# Mutating a minibinder against a DUF6233 protein

A phenylalanine on one of the target's strands, flanked by a serine and a tryptophan, sits at the center of this site. The target is a DUF6233 domain-containing protein from Actinacidiphila glaucinigra, and its partner is a 73-residue minibinder.

Target sequence: MSSADDSDGVGPWVTVRLPDGQDLRAMVLQRRLEHDGSWWYEVVITLLERDDVHGVMKAVPAPVSFWAPSVACTPVEGEDYSLVPTTRAGHAARWLVERRVQVPGQEGPLLLVHRGNCGSVRGGREEADPQRAWQVLQRPDAAQCAVCRPERALIAALQSPRSP

Starting binder: MIRYENKTARDEYGNRLEVTIARDTDTGELSIRSLSIPPNKSPESAWLGAAEAIRVARKGARAFMRRYRIRLN

Predicted complex (target, then binder):
Amino acid sequence: MSSADDSDGVGPWVTVRLPDGQDLRAMVLQRRLEHDGSWWYEVVITLLERDDVHGVMKAVPAPVSFWAPSVACTPVEGEDYSLVPTTRAGHAARWLVERRVQVPGQEGPLLLVHRGNCGSVRGGREEADPQRAWQVLQRPDAAQCAVCRPERALIAALQSPRSP
Amino acid sequence: MIRYENKTARDEYGNRLEVTIARDTDTGELSIRSLSIPPNKSPESAWLGAAEAIRVARKGARAFMRRYRIRLN
């Protein structure tokens, strides 16, 4: 029952201790090595919202994404972290692939492609080179970010070594 | 019916808080459908801001909107 919620089939999971002492179970979307050598995990938790289904309080998943230092994250038994996407500070990421957090009733693409400096990323992100970003954008479940609109610049990057 | 509104706010650390509020237009009930605290200049600032935003969000959508001065259209 509880292990069959929509989060169990994705993962991997960690327990995150917030600075105020809250412990939350979160899905790891990516990890990033910062310039100072510290590791940071982008994670998503699911908040429980009130719902009046059948007159009983029912959990309605509301995804919340944020970055946590690895020292605040405790592994969950049985989880495999070897496939977590990894990025490193100091690599000039020109492109990002966002994996949007899906909730019931939310529509739209599962993946968004952004420029590397886009401030509109809400879900998990992976830094990508132009070939990978383009391959992702060709997927039927992907679209370009409407704010940073990377498609034209991405096409130019694939056709020639143009840099601003 | 349920209407969704995307809102943006700033916290005391300068982080951008991106929130989607669901409003039941028949009852006036509000809920948080999603919240994101994207990377900022410093991961520590984002980390501290996330802890506070999550704590407030757990109190409910109205508490969250009051704390961050968010209004619906």
């Amino acid at each position: 029952m509880s292990s069959a919620d929509d989060s169990d089939g994705v993962g991997p999971w960690v327990t995150v201790r917030l600075p105020d002492g809250q412990d939350l179970r979160a899905m790891v979307l990516q990890r990033r090595l910062e310039h100072d050598g510290s590791w940071w995990y982008e994670v998503v938790i699911t908040l429980l919202e009130r719902d009046d289904v059948h007159g009983v309080m029912k959990a309605v998943p509301a995804p919340v994404s944020f970055w946590a230092p690895s020292v605040a994250c405790t592994p969950v038994e049985g989880e495999d972290y070897s496939l977590v996407p990894t990025t490193r500070a100091g690599h000039a990421a020109r492109w990002l692939v966002e994996r949007r957090v899906q909730v019931p009733g939310q529509e739209g693409p599962l993946l968004l492609v952004h420029r590397g400096n886009c401030g509109s990323v809400r879900g998990g992100r992976e830094e990508a080179d132009p070939q990978r970003a383009w391959q992702v954008l060709q997927r039927p479940d992907a679209a370009q970010c409407a704010v940073c609109r990377p498609e034209r610049a991405l096409i130019a990057a694939l056709q020639s070594p143009r840099s601003p | 019916m349920i209407r969704y509104e995307n809102k943006t706010a700033r916290d005391e650390y300068g982080n951008r808080l991106e929130v989607t509020i669901a409003r039941d237009t028949d009852t006036g009930e509000l809920s948080i459908r999603s919240l994101s605290i994207p990377p900022n200049k410093s991961p520590e600032s984002a980390w501290l801001g996330a802890a506070e935003a999550i704590r407030v969000a757990r109190k409910g959508a109205r508490a969250f909107m009051r704390r961050y001065r968010i209004r619906l259209n």

All structures and binding effects here are computed estimates that experiments would have to confirm.

At the start, the binder's third strand pairs with the target's backbone at Pro63 and Ser65, while its first helix lies across target Phe66, Leu18, Pro19 and Trp40. Every mutation is in the binder, and each mutant is compared with the template, the best design so far.

## Ile54 to Leu and Arg55 to Leu

Are these first-helix mutations a help, a hindrance or neither for predicted binding? A hindrance, so the template stays.

Ile54 rests against target Leu18, Ile45, Val64 and Phe66, whereas leucine keeps only Ile45 and Phe66. Arg55 has no steady contact, and its replacement merely grazes target Asp20 and Gln22. Leucine's different branching may fit the hydrophobic patch less well at position 54, though either mutation could be responsible.

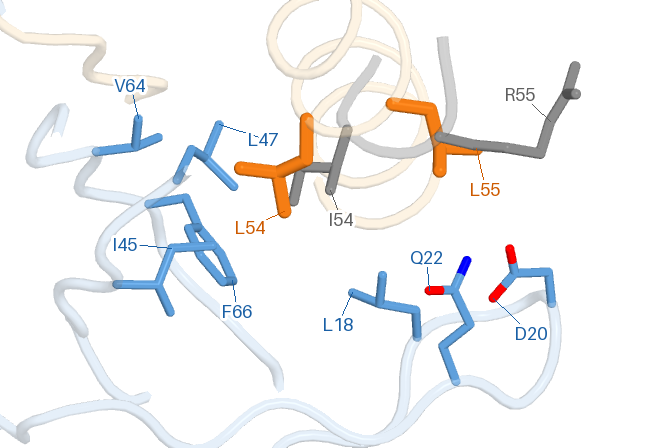
Ile54 to Leu and Arg55 to Leu, with old side chains gray, new ones orange, and target residues including Leu18, Gln22, Ile45 and Phe66 blue. Throughout, dashed lines are the polar contacts of just the one model drawn; the text counts only contacts that most of the models share.

## Glu18 to Leu and Leu35 to Arg

Is this mutant predicted to improve on the template? No, it is a large step backward and is dropped.

Binder Glu18, on the second strand, has no steady contact. Leu35 makes the third strand's backbone hydrogen bonds to target Pro63 and Ser65 and leans on Val64. The mutant cannot be placed reliably, so its contacts are unknown, but a charge beside that nonpolar valine plausibly disrupts the pairing.

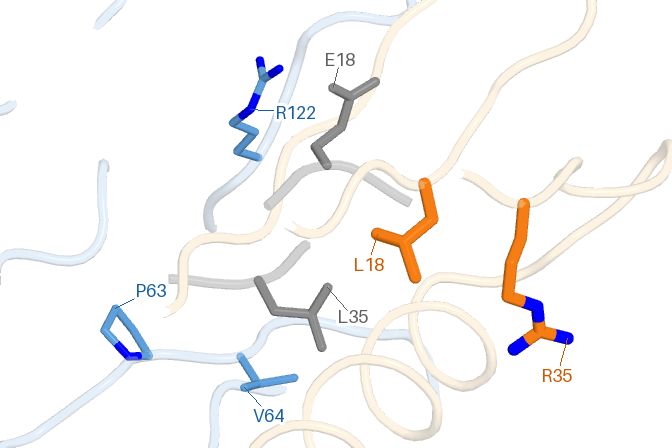
Leu35 to Arg and Glu18 to Leu, overlaid on the template's pose, with target Pro63, Val64 and Arg122.

## Glu29 to His and Ile54 to Asn

Would these mutations be worth keeping? No, predicted binding declines sharply.

Glu29, on the third strand, has no lasting contact in this template, while Ile54 covers the hydrophobic patch around target Ile45 and Phe66. No dependable binding arrangement emerges for the mutant. A polar amide on that greasy surface is the likelier cause, although it is not tested alone.

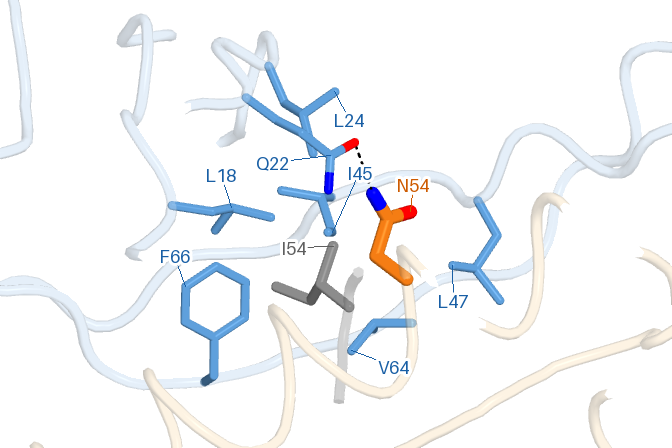
Ile54 to Asn, with target Leu18, Ile45, Val64 and Phe66 among the residues shown.

## Trp47 to Tyr and Arg58 to Leu

Does this mutant outperform the template in modelled binding? No, they perform alike, and the template is retained.

On the first helix, Trp47 nestles among target residues including Leu18, Pro19, Trp40 and Pro69. Tyrosine keeps most of that packing, gives up target Val16 and Phe66, and hydrogen-bonds to the backbone of Arg17. Farther along, Leu58 loses arginine's hydrogen bond to target Gln22 but still meets target Leu47. The preserved packing may explain the tie.

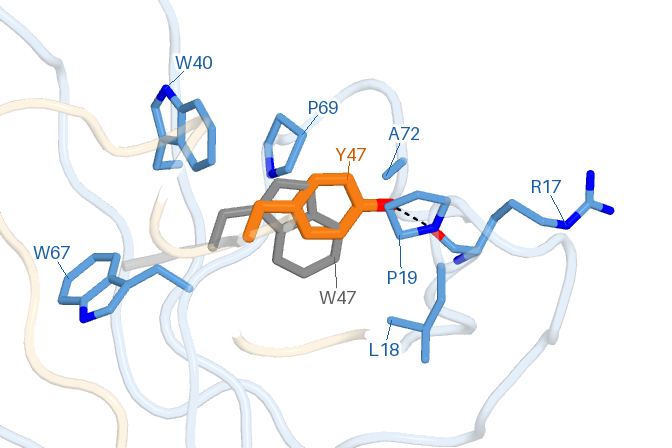
Trp47 to Tyr, with target Arg17, Leu18, Pro19, Trp40 and Pro69.

## Arg33 to Lys and Glu44 to Ile

Is this pair expected to weaken or strengthen the association? It does neither and is not adopted.

On the third strand, arginine and lysine at position 33 both just brush target Ala62 and Pro63. On the first helix, isoleucine lies against target Trp40 as Glu44 does, which suggests that this contact does not need a negative charge.

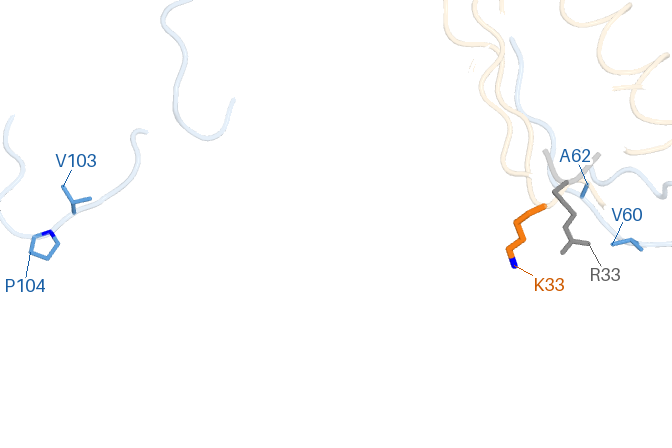
Arg33 to Lys, with target Val60, Ala62, Val103 and Pro104.

## Ser31 to Trp

True or false: Ser31 to Trp would boost predicted affinity? True, it goes up, and this mutant becomes the template.

Ser31, on the third strand, only skims target Glu49. Tryptophan keeps that light touch and also reaches target Val60. Its broad ring may cover some nonpolar surface beyond serine's reach, though such faint contacts only partly explain the gain.

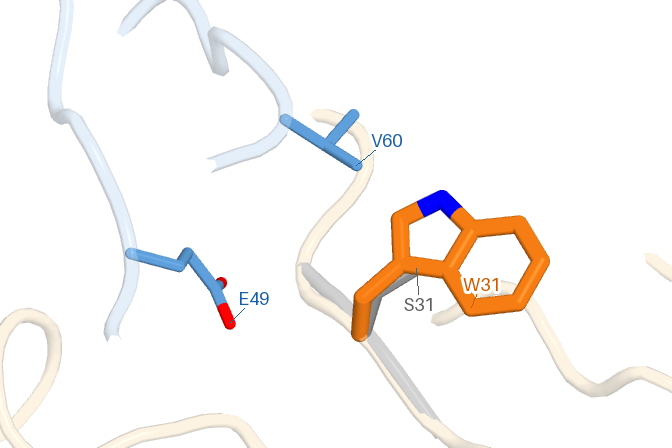
Ser31 to Trp near target Glu49 and Val60, with the earlier binder overlaid on the mutant's pose.

## Leu35 to Val and Pro43 to Glu

What is the verdict on these mutations: help, hindrance or neither? They are a predicted hindrance and are left behind.

Val35 retains the strand pairing and the contact with target Val64, even adding a backbone hydrogen bond to Ser65. In the first helix, Glu43 meets target Trp40 just as proline does. The binder shifts on the target, but the contacts do not explain the decline.

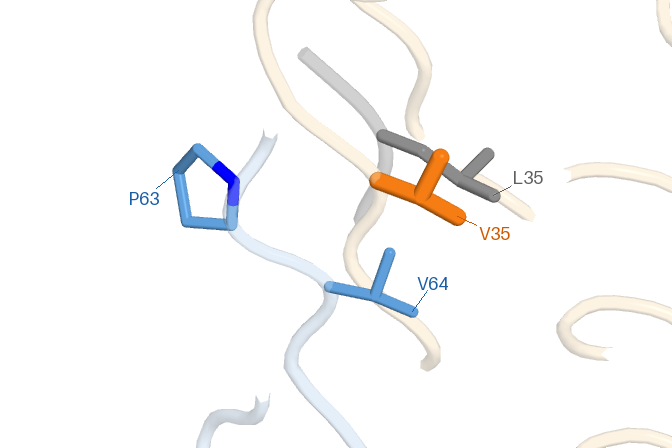
Leu35 to Val, with target Pro63 and Val64.

## Ala46 to Ser and Phe64 to Leu

Does this pair give a computed improvement on the template? Yes, and both mutations are carried forward.

Ala46, in the first helix, has no steady contact, but serine sits against target Trp67 and hydrogen-bonds to its backbone. Binder position 64, in the second helix, makes no lasting contact with either side chain.

The binder also shifts. Its Ile32 meets target Ala62, its Glu44 meets target Trp40, and its Trp47 leaves target Val16 while gaining a hydrogen bond to the Arg17 backbone. A small hydroxyl suits an exposed backbone, but the credit cannot be divided between the mutations.

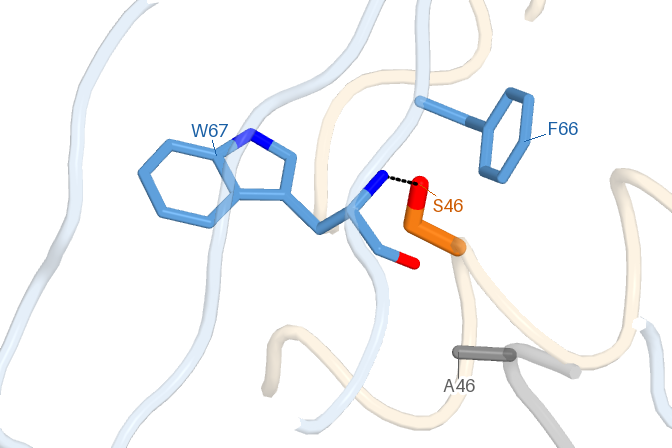
Ala46 to Ser, with target Phe66 and Trp67.

## Asn6 to Asp

If Asn6 to Asp were adopted, would it be worth keeping? No, modelled binding declines, so asparagine stays.

Neither side chain at this first-strand position steadily touches the target. Elsewhere, binder Ser46 and Trp47 lose their hydrogen bonds to the backbone of target Trp67 and Arg17, and binder Ile37 leaves target Phe66, although Trp47 gains some packing. The added charge seems to act indirectly.

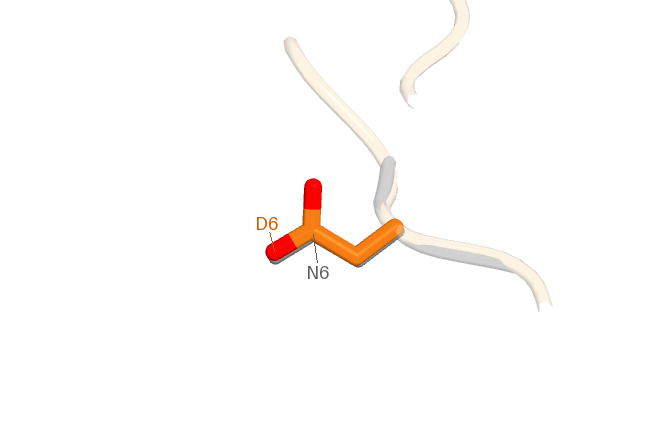
Asn6 to Asp, with no target residue near enough to show.

## Pro38 to Val and Glu44 to Arg

Is this mutant predicted to outperform the template? Yes, and it takes over as the template.

Position 38, at the end of the third strand, has no steady contact before or after. Arg44 lies against target Trp40 as glutamate does. Arginine can interact favorably with an aromatic ring, and valine generally suits strands better than proline, so either might contribute. The unchanged contacts cannot settle which.

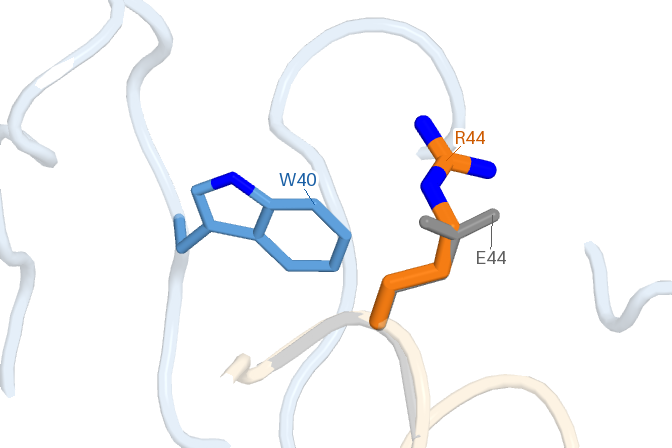
Glu44 to Arg, with target Trp40.

## Ala50 to Ile and Lys59 to Glu

Do these first-helix mutations weaken or strengthen the modelled association? They weaken it greatly and are discarded.

Both Ala50 and Ile50 sit on target Phe66, while position 59 trades a faint touch on target Asp51 for one on Met57. Binder Trp47 gains packing, but binder Pro43 leaves target Glu34 and Trp67, and binder Arg44 leaves target Trp40. Extra bulk over Phe66 may lever the start of the helix away, though the charge reversal could also matter.

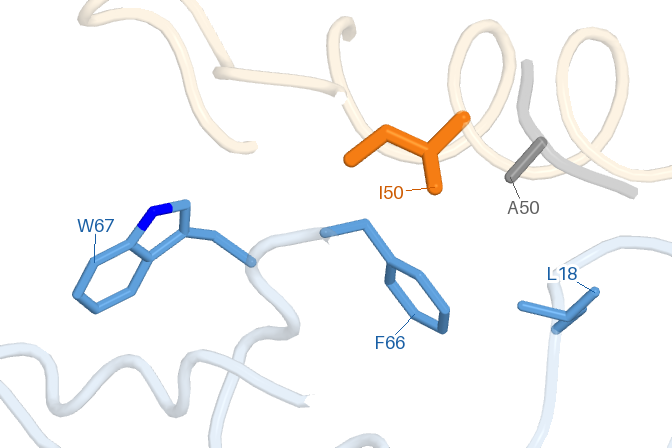
Ala50 to Ile, with target Leu18, Phe66 and Trp67.

## Trp47 to Tyr

True or false: Trp47 to Tyr alone would raise predicted affinity? False, it stays about level, and tryptophan remains.

Tyrosine preserves the hydrogen bonds to the backbone of target Arg17 and Trp67, along with the packing against Leu18, Pro19, Ala68, Pro69 and Ala72. It adds target Trp40, while binder Ile32 loses target Ala62. Either aromatic ring appears to suit this pocket.

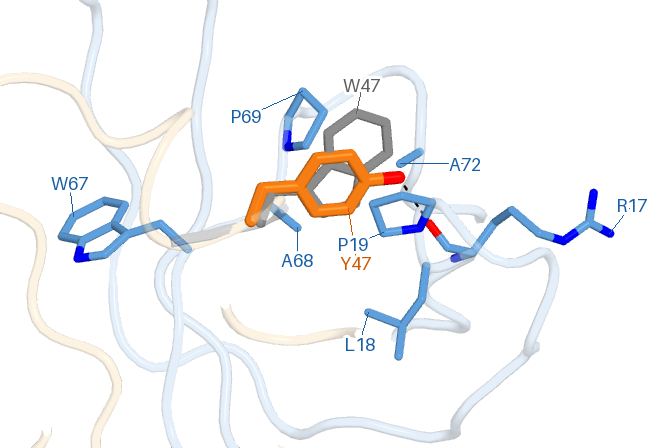
Trp47 to Tyr, with target Arg17, Leu18, Pro19, Trp67 and Pro69.

## Trp47 to Arg

Is Trp47 to Arg expected to help binding, hinder it or do neither? It is predicted to hinder it severely and is not kept.

Tryptophan fills the largely nonpolar pocket between target Pro19 and Pro69, whereas the arginine mutant has no trustworthy placement. Arginine can donate hydrogen bonds too, so the trouble probably lies in losing the aromatic ring and burying a charge.

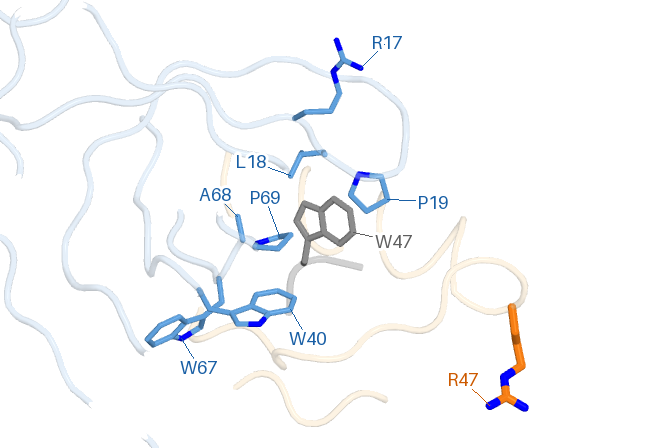
Trp47 to Arg, overlaid on the template's pose, with target Leu18, Pro19, Trp40 and Pro69.

## Arg33 to Lys

Is Arg33 to Lys on its own a predicted improvement? No, it is roughly equal, and the template stands.

Arginine grazes target Pro61, Ala62 and Pro63, and lysine still brushes Ala62 and Pro63. A salt bridge between binder Glu29 and target Lys58 also disappears, suggesting that it contributes little.

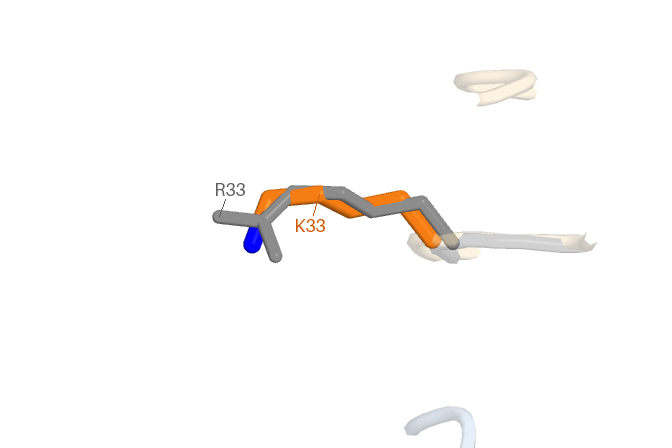
Arg33 to Lys, with no target residue close enough to draw.

## Ser34 to Ile and Arg58 to Glu

Would this pair be worth adopting? No, computed binding falls steeply.

On the third strand, Ser34 rests on target Pro63, but isoleucine meets Val64 instead. Binder Leu35 loses both that valine and its backbone bond to Pro63, and binder Ile32 leaves target Ala62, although Trp47 gains packing. Glu58 gives up arginine's hydrogen bond to target Gln22 and its contact with Leu47, only skimming Gln22 and Arg50. Disturbed strand pairing, a loosened helix end or both may be responsible.

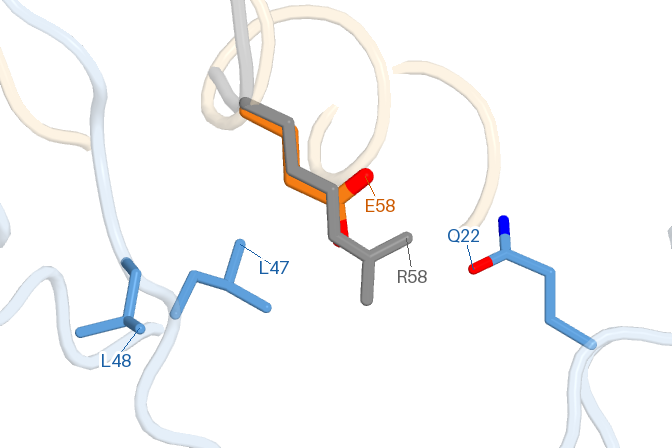
Arg58 to Glu near target Gln22, Leu47 and Leu48, with the earlier binder overlaid on the mutant's pose.

## Lys59 to Ser

Does Lys59 to Ser weaken or strengthen the predicted association? It does neither, so lysine stays.

Lys59, late in the first helix, hardly reaches target Asp51, and serine makes no steady contact. The positive charge here appears dispensable.

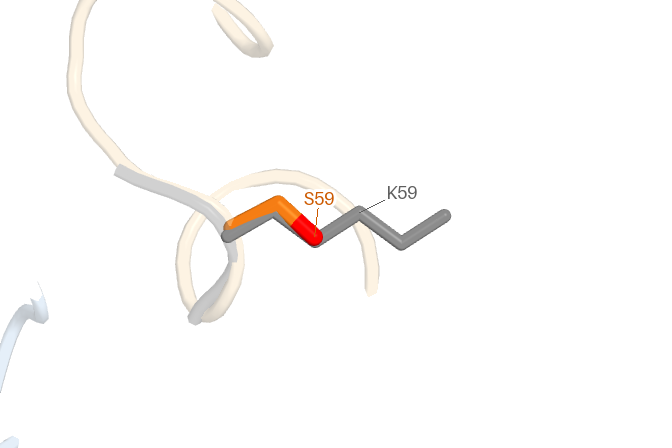
Lys59 to Ser, with no target residue within drawing range.

## What this target wants from a binder

The best design carries Ser31 to Trp, Pro38 to Val, Glu44 to Arg, Ala46 to Ser and Phe64 to Leu. It is predicted to bind far better than the start, with a confidently modelled interface.

Final binder: MIRYENKTARDEYGNRLEVTIARDTDTGELWIRSLSIVPNKSPRSSWLGAAEAIRVARKGARALMRRYRIRLN

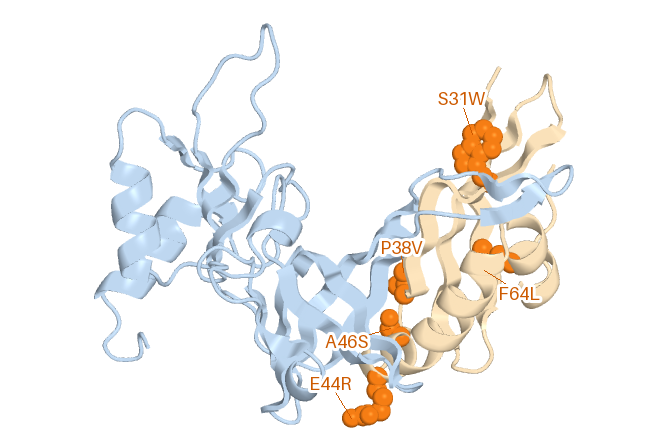
The final complex, with the target pale blue, the binder pale orange and side chains that differ from the start as orange spheres.

The predictions favor a binder strand whose Leu35 and Ile37 pair with the target's backbone around Pro63 and Ser65 while covering Val64 and Phe66. They also prefer tryptophan to serine at binder position 31, near target Val60.

On the binder's helix, they favor tryptophan or tyrosine at 47, a small alanine at 50, isoleucine at 54, and arginine or leucine at 58 to reach target Leu47. Binder Arg44 against target Trp40 and binder Ser46 against target Trp67 both belong to favorable pairs. Among these positions, only 31 and 47 are tested alone, so the other preferences are less certain.

The clearest thing to avoid is arginine in the pocket that holds binder Trp47. The paired mutants also caution against charge at binder position 35, polarity at 54, bulk at 34 or 50, and glutamate at 58. Even a mutation away from the interface, such as Asn6 to Asp, can reduce predicted binding.